# Designing an antibody Fv against an NADPH-dependent FMN reductase-like domain-containing protein from Sphingomonadales

Target sequence: MTVIALSARRRSLASFENAYAVAIQLRENTGVDQFVVRTDNPIQPFRVSRCRPHHPESLLALVA

Starting heavy and light chains, each numbered sequentially: VH: DVQLKQSGSSLVQPSQSLSVTCTVSGFSSTIYGDHWVRQSPGKGLEWLGVIWDDGKTNYNAAFISRLSITKDNSKSQVFFKMNSLQARDTAIYYCARQVFRAYGIGTIEYWGQGTSVTVSS VL: DIQVTQTPSSLSASLGGKVTITCKTSQDIYIFLAWYQHKPGKGPRLLIHYSSRLQPGIPSRFSGSGSGRDYSFSISNLEPEDIATYYCLQRYKGSTFGGGTKLEIK

Computed backbone of the complex, before any changes:
């Protein structure tokens, strides 16, 4: 078992949870709603944005 | 509290169109999605599509050629139209609202009472 | 498109017992799975979202777990009101219901 294989799976789950945590922090720091977005990019499957996503991306969570 | 009220049951001839209206009340958030789902004896629950608060839509690929979801924000109404119905389209059709609770993941939480649609042979 | 396979298609169990229903997906859905209860004459009722988060007002005898492609839903201390059809729903990419599990109680 390699660190890379375990890290890739854990980064995907942690990437959403990390993105959600970042969204919470940004919401608290800025006072602006944050969107947690599913991308179609396997290298960066989740991102945080203050703008609504558009197709093909989709909204997974909102921190308001 | 959120309520979704659907237009009543209908009997539809083969190849005709189905129209269902969903009226939403008691909701104050600006971010939401209004989904359409049907329940048929052969397939259980089946997701058909969504219209978002900003008017953008996403449809199940199997239905995209005959499905149209639109809305009138001034009346808090969502309109579902499906063309070219056949016997296999006999089902109960539901509208449902996806909400995003504060600190929360979007969930399809509020459901209409259902509209029973029978396609006669 | 994400395929969802729900098993079993039907269940029969005794009052006070426990049942478990599973959903398997064709790809990782990152825990974006919900469980619904559906009774005739009513709209579906959301029980659990994000694999394991119980909705407000849902009794704790309902539970969910799983990650990746494998998800489970259990009802303990079965009551007569639990007679229903249960569905999972993946919501990571698009939306796909499982085929459903019809629960009967003897």
């Amino acid at each position: 078992m390699t660190v890379i294989a375990l890290s890739a799976r854990r980064r995907s789950l942690a990437s959403f949870e990390n993105a959600y945590a970042v969204a919470i922090q940004l919401r608290e720091n800025t006072g602006v709603d944050q969107f947690v977005v599913r991308t179609d990019n396997p290298i960066q499957p989740f991102r945080v944005s203050r703008c609504r996503p558009h197709h093909p991306e989709s909204l997974l969570a909102l921190v308001a | 509290d959120v309520q979704l009220k659907q237009s009543g049951s209908s009997l539809v001839q083969p190849s005709q169109s189905l129209s269902v209206t969903c009226t939403v009340s008691g909701f104050s958030s600006t971010i939401y999605g209004d989904h359409w789902v049907r329940q048929s004896p052969g397939k259980g629950l089946e997701w058909l599509g969504v219209i978002w608060d900003d008017g953008k839509t996403n449809y199940n690929a199997a239905f995209i050629s005959r499905l149209s979801i639109t809305k009138d924000n001034s009346k808090s109404q969502v309109f579902f139209k499906m063309n070219s119905l056949q016997a296999r389209d006999t089902a109960i059709y539901y509208c449902a609202r996806q909400v995003f609770r504060a600190y929360g993941i979007g969930t399809i939480e509020y459901w209409g009472q259902g509209t029973s649609v029978t396609v006669s042979s | 498109d994400i395929q969802v396979t729900q098993t079993p298609s039907s269940l029969s169990a005794s009052l006070g017992g426990k049942v478990t229903i599973t959903c398997k997906t064709s790809q990782d859905i990152y825990i974006f799975l919900a469980w619904y209860q559906h009774k005739p004459g009513k709209g579906p009722r959301l029980l659990i979202h994000y694999s394991s988060r119980l909705q407000p007002g849902i009794p704790s005898r309902f539970s969910g777990s799983g990650s990746g492609r494998d998800y489970s839903f259990s009802i303990s201390n079965l009551e007569p009101e639990d007679i229903a059809t249960y569905y999972c729903l993946q919501r990571y990419k698009g939306s796909t219901f499982g085929g459903g599990t019809k629960l009967e109680i003897k």

Plausible as they may seem, all structures and binding effects here are computed predictions, not measurements.

## Variant 1

Heavy Ile31, in CDR-H1, rests against target Phe35 and Leu62. Does Ile31→Val cost any predicted binding?

Prediction: Yes, binding is lost, and the variant has no reliable pose. Valine is one carbon shorter and may fill this hydrophobic spot less well, though that need not matter in every sequence background.

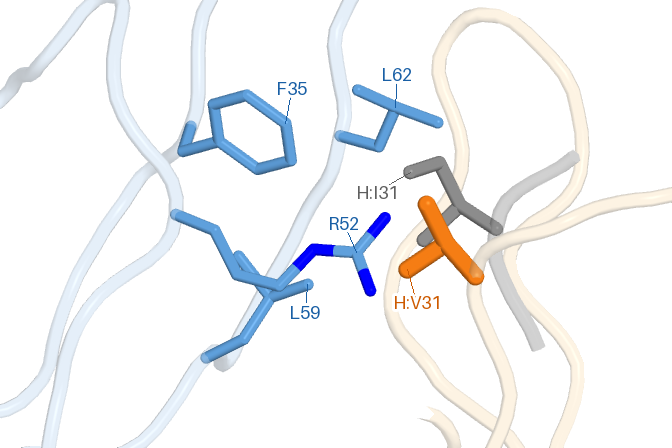
Heavy Ile31→Val beside target Phe35, Arg52, Leu59 and Leu62, with the old side chain gray, the new one orange and target residues blue. Throughout, dashed lines are the polar contacts of just the one model drawn; a bond that most other predictions lack is treated as absent in the text.

## Variant 2

Heavy Tyr103, in CDR-H3, lies against target Val63, and its backbone hydrogen-bonds to target Tyr20. What is the net effect of Tyr103→Ile on modelled binding?

Prediction: A large net loss, with no dependable placement on the target. Isoleucine branches close to the backbone, which may disturb the loop's shape.

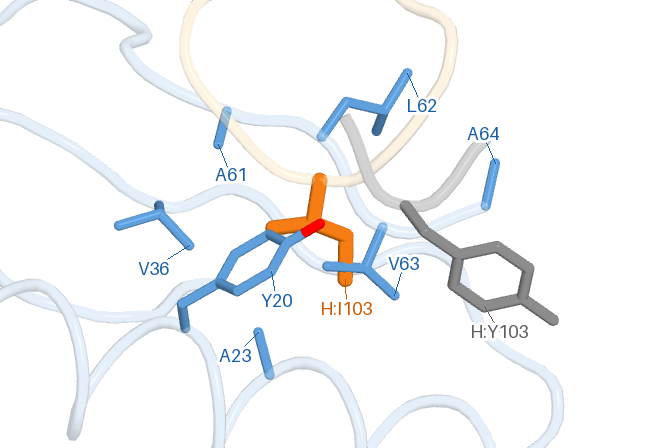
Heavy Tyr103→Ile, overlaid on the parent's pose, near target Tyr20, Leu62, Val63 and Ala64.

## Variant 3

Light Tyr92, in CDR-L3, contacts target Arg38 and Phe46 and hydrogen-bonds to Arg38 through its backbone. Is the Tyr92→Arg variant expected to out-bind the parent sequence?

Prediction: No, it falls far short, and its position is uncertain. Losing the aromatic ring probably weakens the packing, and a positive charge beside target Arg38 may add repulsion.

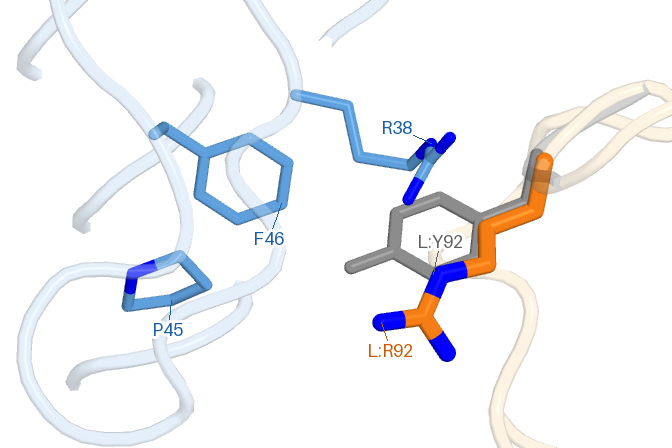
Light Tyr92→Arg, superimposed on the parent's pose, with target Arg38, Pro45 and Phe46.

## Variant 4

Light Tyr30, in CDR-L1, leans on target Phe46. Is there a predicted binding cost to Tyr30→Gly?

Prediction: Yes, binding drops, and no trustworthy complex emerges. Glycine has no side chain to cover Phe46 and may also loosen the loop.

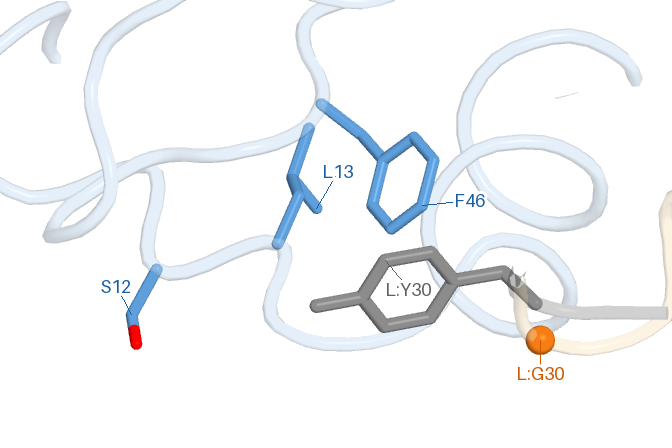
Light Tyr30→Gly with target Ser12, Leu13 and Phe46.

## Variant 5

Heavy Asp53, in CDR-H2, forms a salt bridge with target Arg52. What does Asp53→Gln do to computed binding overall?

Prediction: It brings a large net loss and leaves the pose unresolved. Neutral glutamine cannot form a salt bridge, so the negative charge likely matters.

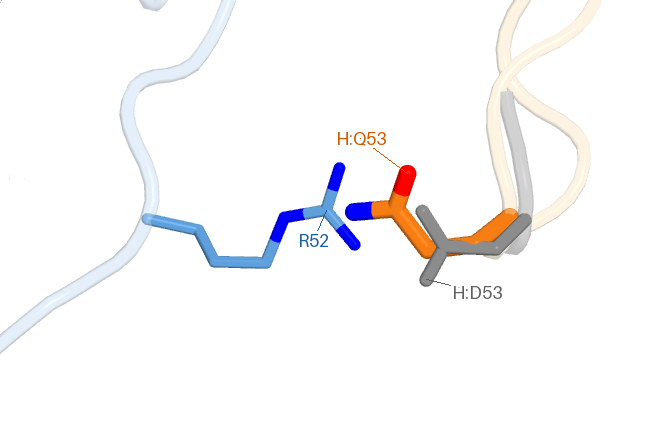
Heavy Asp53→Gln, laid over the parent's pose, beside target Arg52.

## Variant 6

Heavy Phe100, in CDR-H3, sits against target Leu59, Ala61 and Leu62. Can the Phe100→Met variant beat the parent sequence in predicted binding?

Prediction: No, it falls short and cannot be placed with confidence. Flexible methionine probably covers this hydrophobic strand less well than a broad, rigid ring.

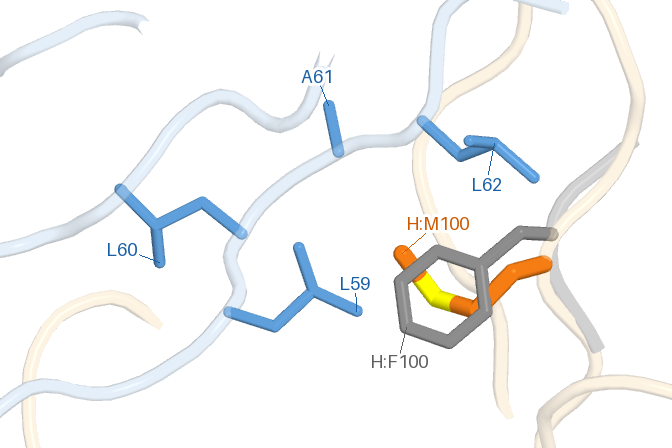
Heavy Phe100→Met with target Leu59, Leu60, Ala61 and Leu62.

## Variant 7

Heavy Ile31 contacts target Phe35 and Leu62, heavy Asp54 grazes target Arg52, and light Tyr50 meets target Phe16. Do heavy Ile31→Leu, heavy Asp54→Ser and light Tyr50→Pro together cost any modelled binding?

Prediction: Yes, a great deal, and no reliable arrangement is found. Proline removes a ring and may strain CDR-L2, serine removes a charge near Arg52, and leucine reshapes a hydrophobic contact. No single swap can be blamed.

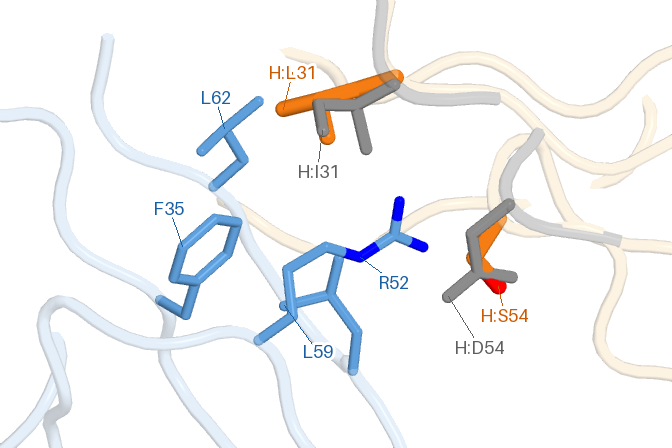
Heavy Ile31→Leu and Asp54→Ser, overlaid on the parent's pose, with target Phe35, Arg52, Leu59 and Leu62.

## Variant 8

Light Tyr92 lies against target Arg38 and Phe46, with a backbone hydrogen bond to Arg38. What is the expected net effect of Tyr92→Leu on binding?

Prediction: A large net loss, with the pose in doubt. Uncharged leucine fares poorly, as arginine does, suggesting that this site needs tyrosine's flat ring and that hydrophobicity alone is not enough.

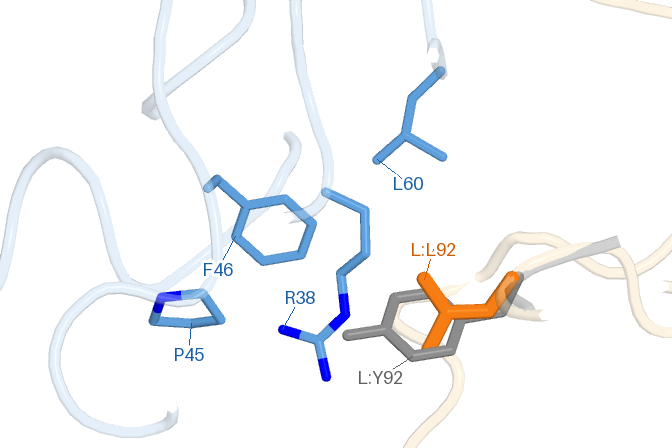
Light Tyr92→Leu with target Arg38, Pro45, Phe46 and Leu60.

## Variant 9

Heavy Ile31 touches target Phe35 and Leu62, heavy Tyr103 engages target Tyr20 and Val63, and heavy Thr107 has no consistent target contact. Is a variant with heavy Ile31→Val, Tyr103→Arg and Thr107→Ile predicted to out-bind the parent sequence?

Prediction: Yes, by a wide margin, and it becomes the parent sequence. Val31 only brushes target Arg52 and Leu59. Arg103 keeps the Val63 contact but not the backbone bond to Tyr20, and Ile107 makes no lasting contact.

These contacts do not explain the gain. Since Ile31→Val alone is unfavorable, the other swaps or the combination probably account for it, but neither is tested alone.

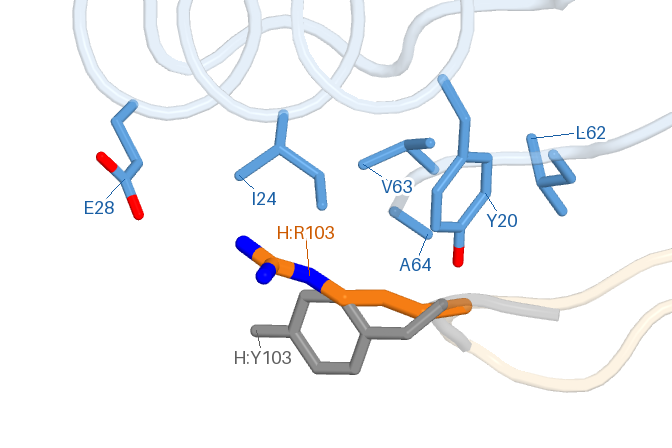
Heavy Tyr103→Arg with target Tyr20, Ile24, Glu28 and Val63.

## Variant 10

Light Arg91, in CDR-L3, only skims target Leu60. Does Arg91→Asn carry a cost in computed binding?

Prediction: No, it gains binding, and the swap joins the parent sequence. Asn91 has no persistent target contact, but heavy Phe100 and light Tyr92 now both reach Leu60. Removing a long, charged side chain may let these rings close around the leucine.

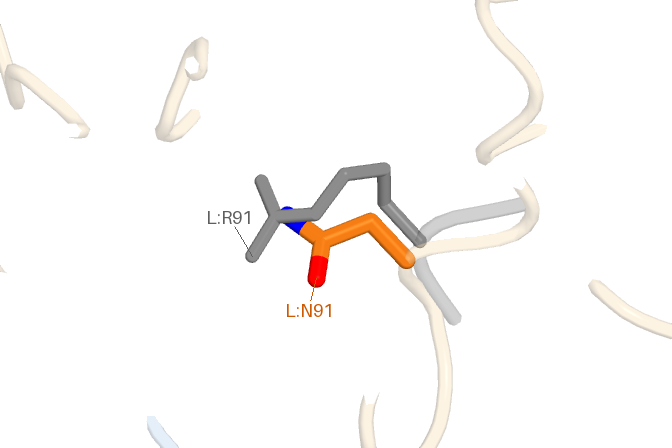
Light Arg91→Asn, with no target residue close enough to show.

## Variant 11

Light Ile31, in CDR-L1, has no regular contact with the target. What is the net effect of Ile31→Ser on predicted binding?

Prediction: A net gain, and the swap is carried forward. Ser31 makes no stable contact either, while heavy Arg103 gains a hydrogen bond to the backbone of target Ala64. The effect appears indirect, and the contacts do not show how it arises.

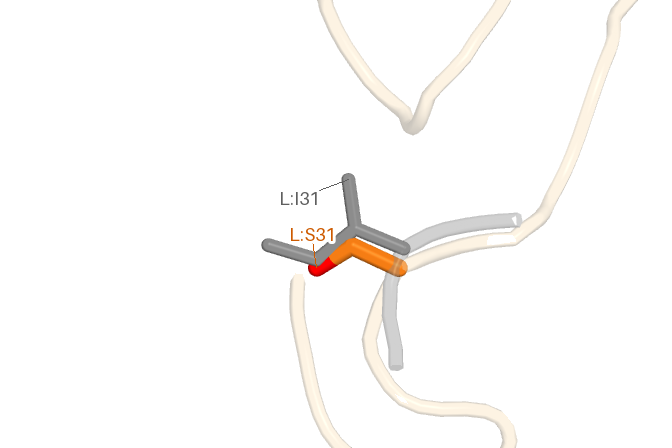
Light Ile31→Ser, with no target residue near enough to draw.

## Variant 12

Heavy Phe100 now spans target Leu59, Leu60, Ala61 and Leu62. Can the Phe100→Val variant out-bind the parent sequence in the prediction?

Prediction: No, it falls short. Val100 retains Ala61 and Leu62 but loses Leu59 and Leu60. As with methionine, a smaller hydrophobic side chain seems unable to replace the ring.

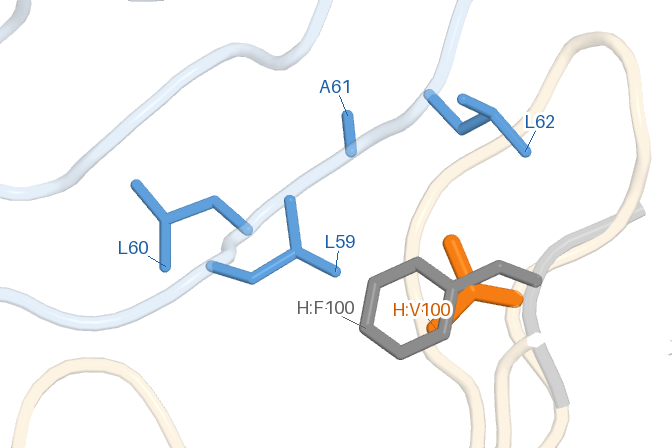
Heavy Phe100→Val with target Leu59, Leu60, Ala61 and Leu62.

## Variant 13

Heavy Asp53 pairs with target Arg52, heavy Phe100 covers target Leu59 through Leu62, and heavy Gly106 hydrogen-bonds to target Leu60, backbone to backbone. Do heavy Asp53→Glu, Phe100→Gln and Gly106→Ala cost any expected binding?

Prediction: Yes, binding is lost. Glu53 keeps the salt bridge and Ala106 the backbone bond, but Gln100 reaches only Leu59 and Leu62. Heavy Tyr32 gains packing and a hydrogen bond with target Leu59, while heavy Asp54 loses a salt bridge to Arg52 and heavy Arg103 approaches the like-charged target Arg27.

Losing the Phe100 ring is a plausible cause, given the other swaps there, but it is not isolated here.

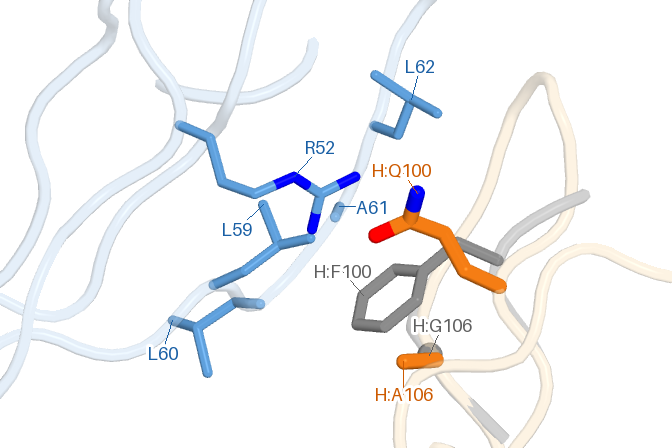
Heavy Phe100→Gln and Gly106→Ala with target Arg52 and Leu59 through Leu62.

## Variant 14

Heavy Arg101 lightly touches target Leu62, and heavy Ile105 rests on target Phe16. Light Lys93 lies against target Arg38, despite their like charges, and against target Asp40, with which it forms a salt bridge. What is the net effect on modelled binding of heavy Arg101→Gly, heavy Ile105→Pro and light Lys93→Arg?

Prediction: A net loss. Gly101 loses its contact, Pro105 still meets Phe16, and Arg93 stays beside Arg38 and keeps the salt bridge, though not the packing with Asp40. Light Phe32 gains target Phe46.

However, heavy Ala102 and Arg103 lose their hydrogen bonds to target Ala64, and Arg103 leaves target Val63. Glycine and proline may reshape CDR-H3, although the three swaps cannot be separated.

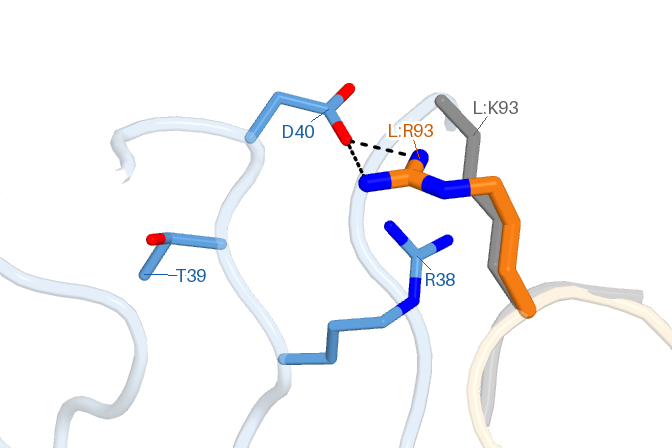
Light Lys93→Arg with target Arg38, Thr39 and Asp40.

## Variant 15

Heavy Val31 makes only glancing contact with target Phe35, Arg52, Leu59 and Leu62. Is the Val31→Ile variant expected to out-bind the parent sequence?

Prediction: No, it roughly ties, and valine stays. Ile31 restores fuller contact with Phe35 and Leu62, but heavy Asp54 loses its salt bridge to Arg52. These changes may offset each other, so isoleucine's advantage in the starting design seems to depend on context.

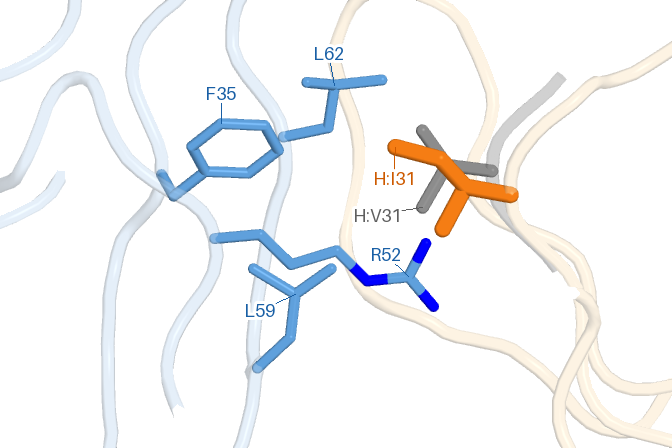
Heavy Val31→Ile with target Phe35, Arg52, Leu59 and Leu62.

## What the predictions favor

The best design overall is variant 11, which carries heavy Ile31→Val, Tyr103→Arg and Thr107→Ile with light Arg91→Asn and Ile31→Ser. It is predicted to bind far better than the starting design, with a confidently modelled interface.

Final sequence: VH: DVQLKQSGSSLVQPSQSLSVTCTVSGFSSTVYGDHWVRQSPGKGLEWLGVIWDDGKTNYNAAFISRLSITKDNSKSQVFFKMNSLQARDTAIYYCARQVFRARGIGIIEYWGQGTSVTVSS VL: DIQVTQTPSSLSASLGGKVTITCKTSQDIYSFLAWYQHKPGKGPRLLIHYSSRLQPGIPSRFSGSGSGRDYSFSISNLEPEDIATYYCLQNYKGSTFGGGTKLEIK

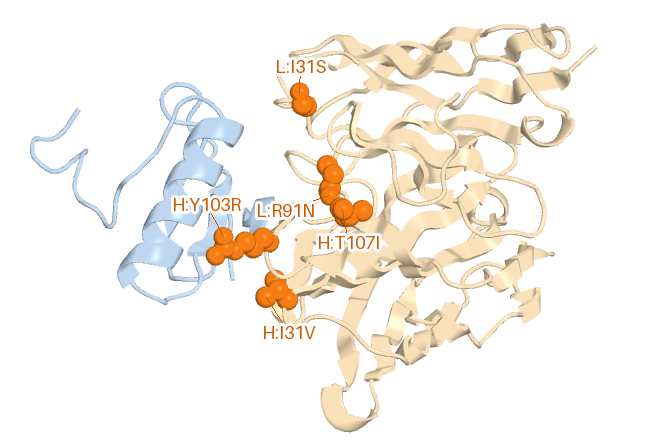
The whole final complex, with the target pale blue, the binder pale orange and side chains that differ from the start as orange spheres.

The predictions favor a CDR-H3 that runs along the target's terminal strand. Heavy Gly106, Gly104 and Ala102 pair backbone to backbone with target Leu60, Leu62 and Ala64, and Gly104 also bonds to target Tyr20. Heavy Phe100 supplies a broad ring over Leu59 through Leu62, while heavy Arg103 contacts Val63 and bonds to Ala64.

Aromatic and hydrophobic side chains cover the neighboring surface. Light Tyr30 and Tyr92 meet target Phe46, and light Phe32 and Tyr92 meet target Leu60. Heavy Ile105, light Phe32 and light Tyr50 surround target Phe16, with Tyr50 also hydrogen-bonding to target Glu17.

Polar partners complete the modelled interface. Heavy Asp53 and Asp54 pair with target Arg52, heavy Lys56 bonds to target His54, and light Lys93 pairs with target Asp40. Small polar residues are favored at light 31 and 91, while heavy 31 accepts valine or isoleucine in the final background.

The predictions argue against giving up the rings at heavy 100, light 30 or light 92, neutralizing heavy Asp53, or placing isoleucine at heavy 103. More tentatively, they disfavor new glycines or prolines in the contacting loops.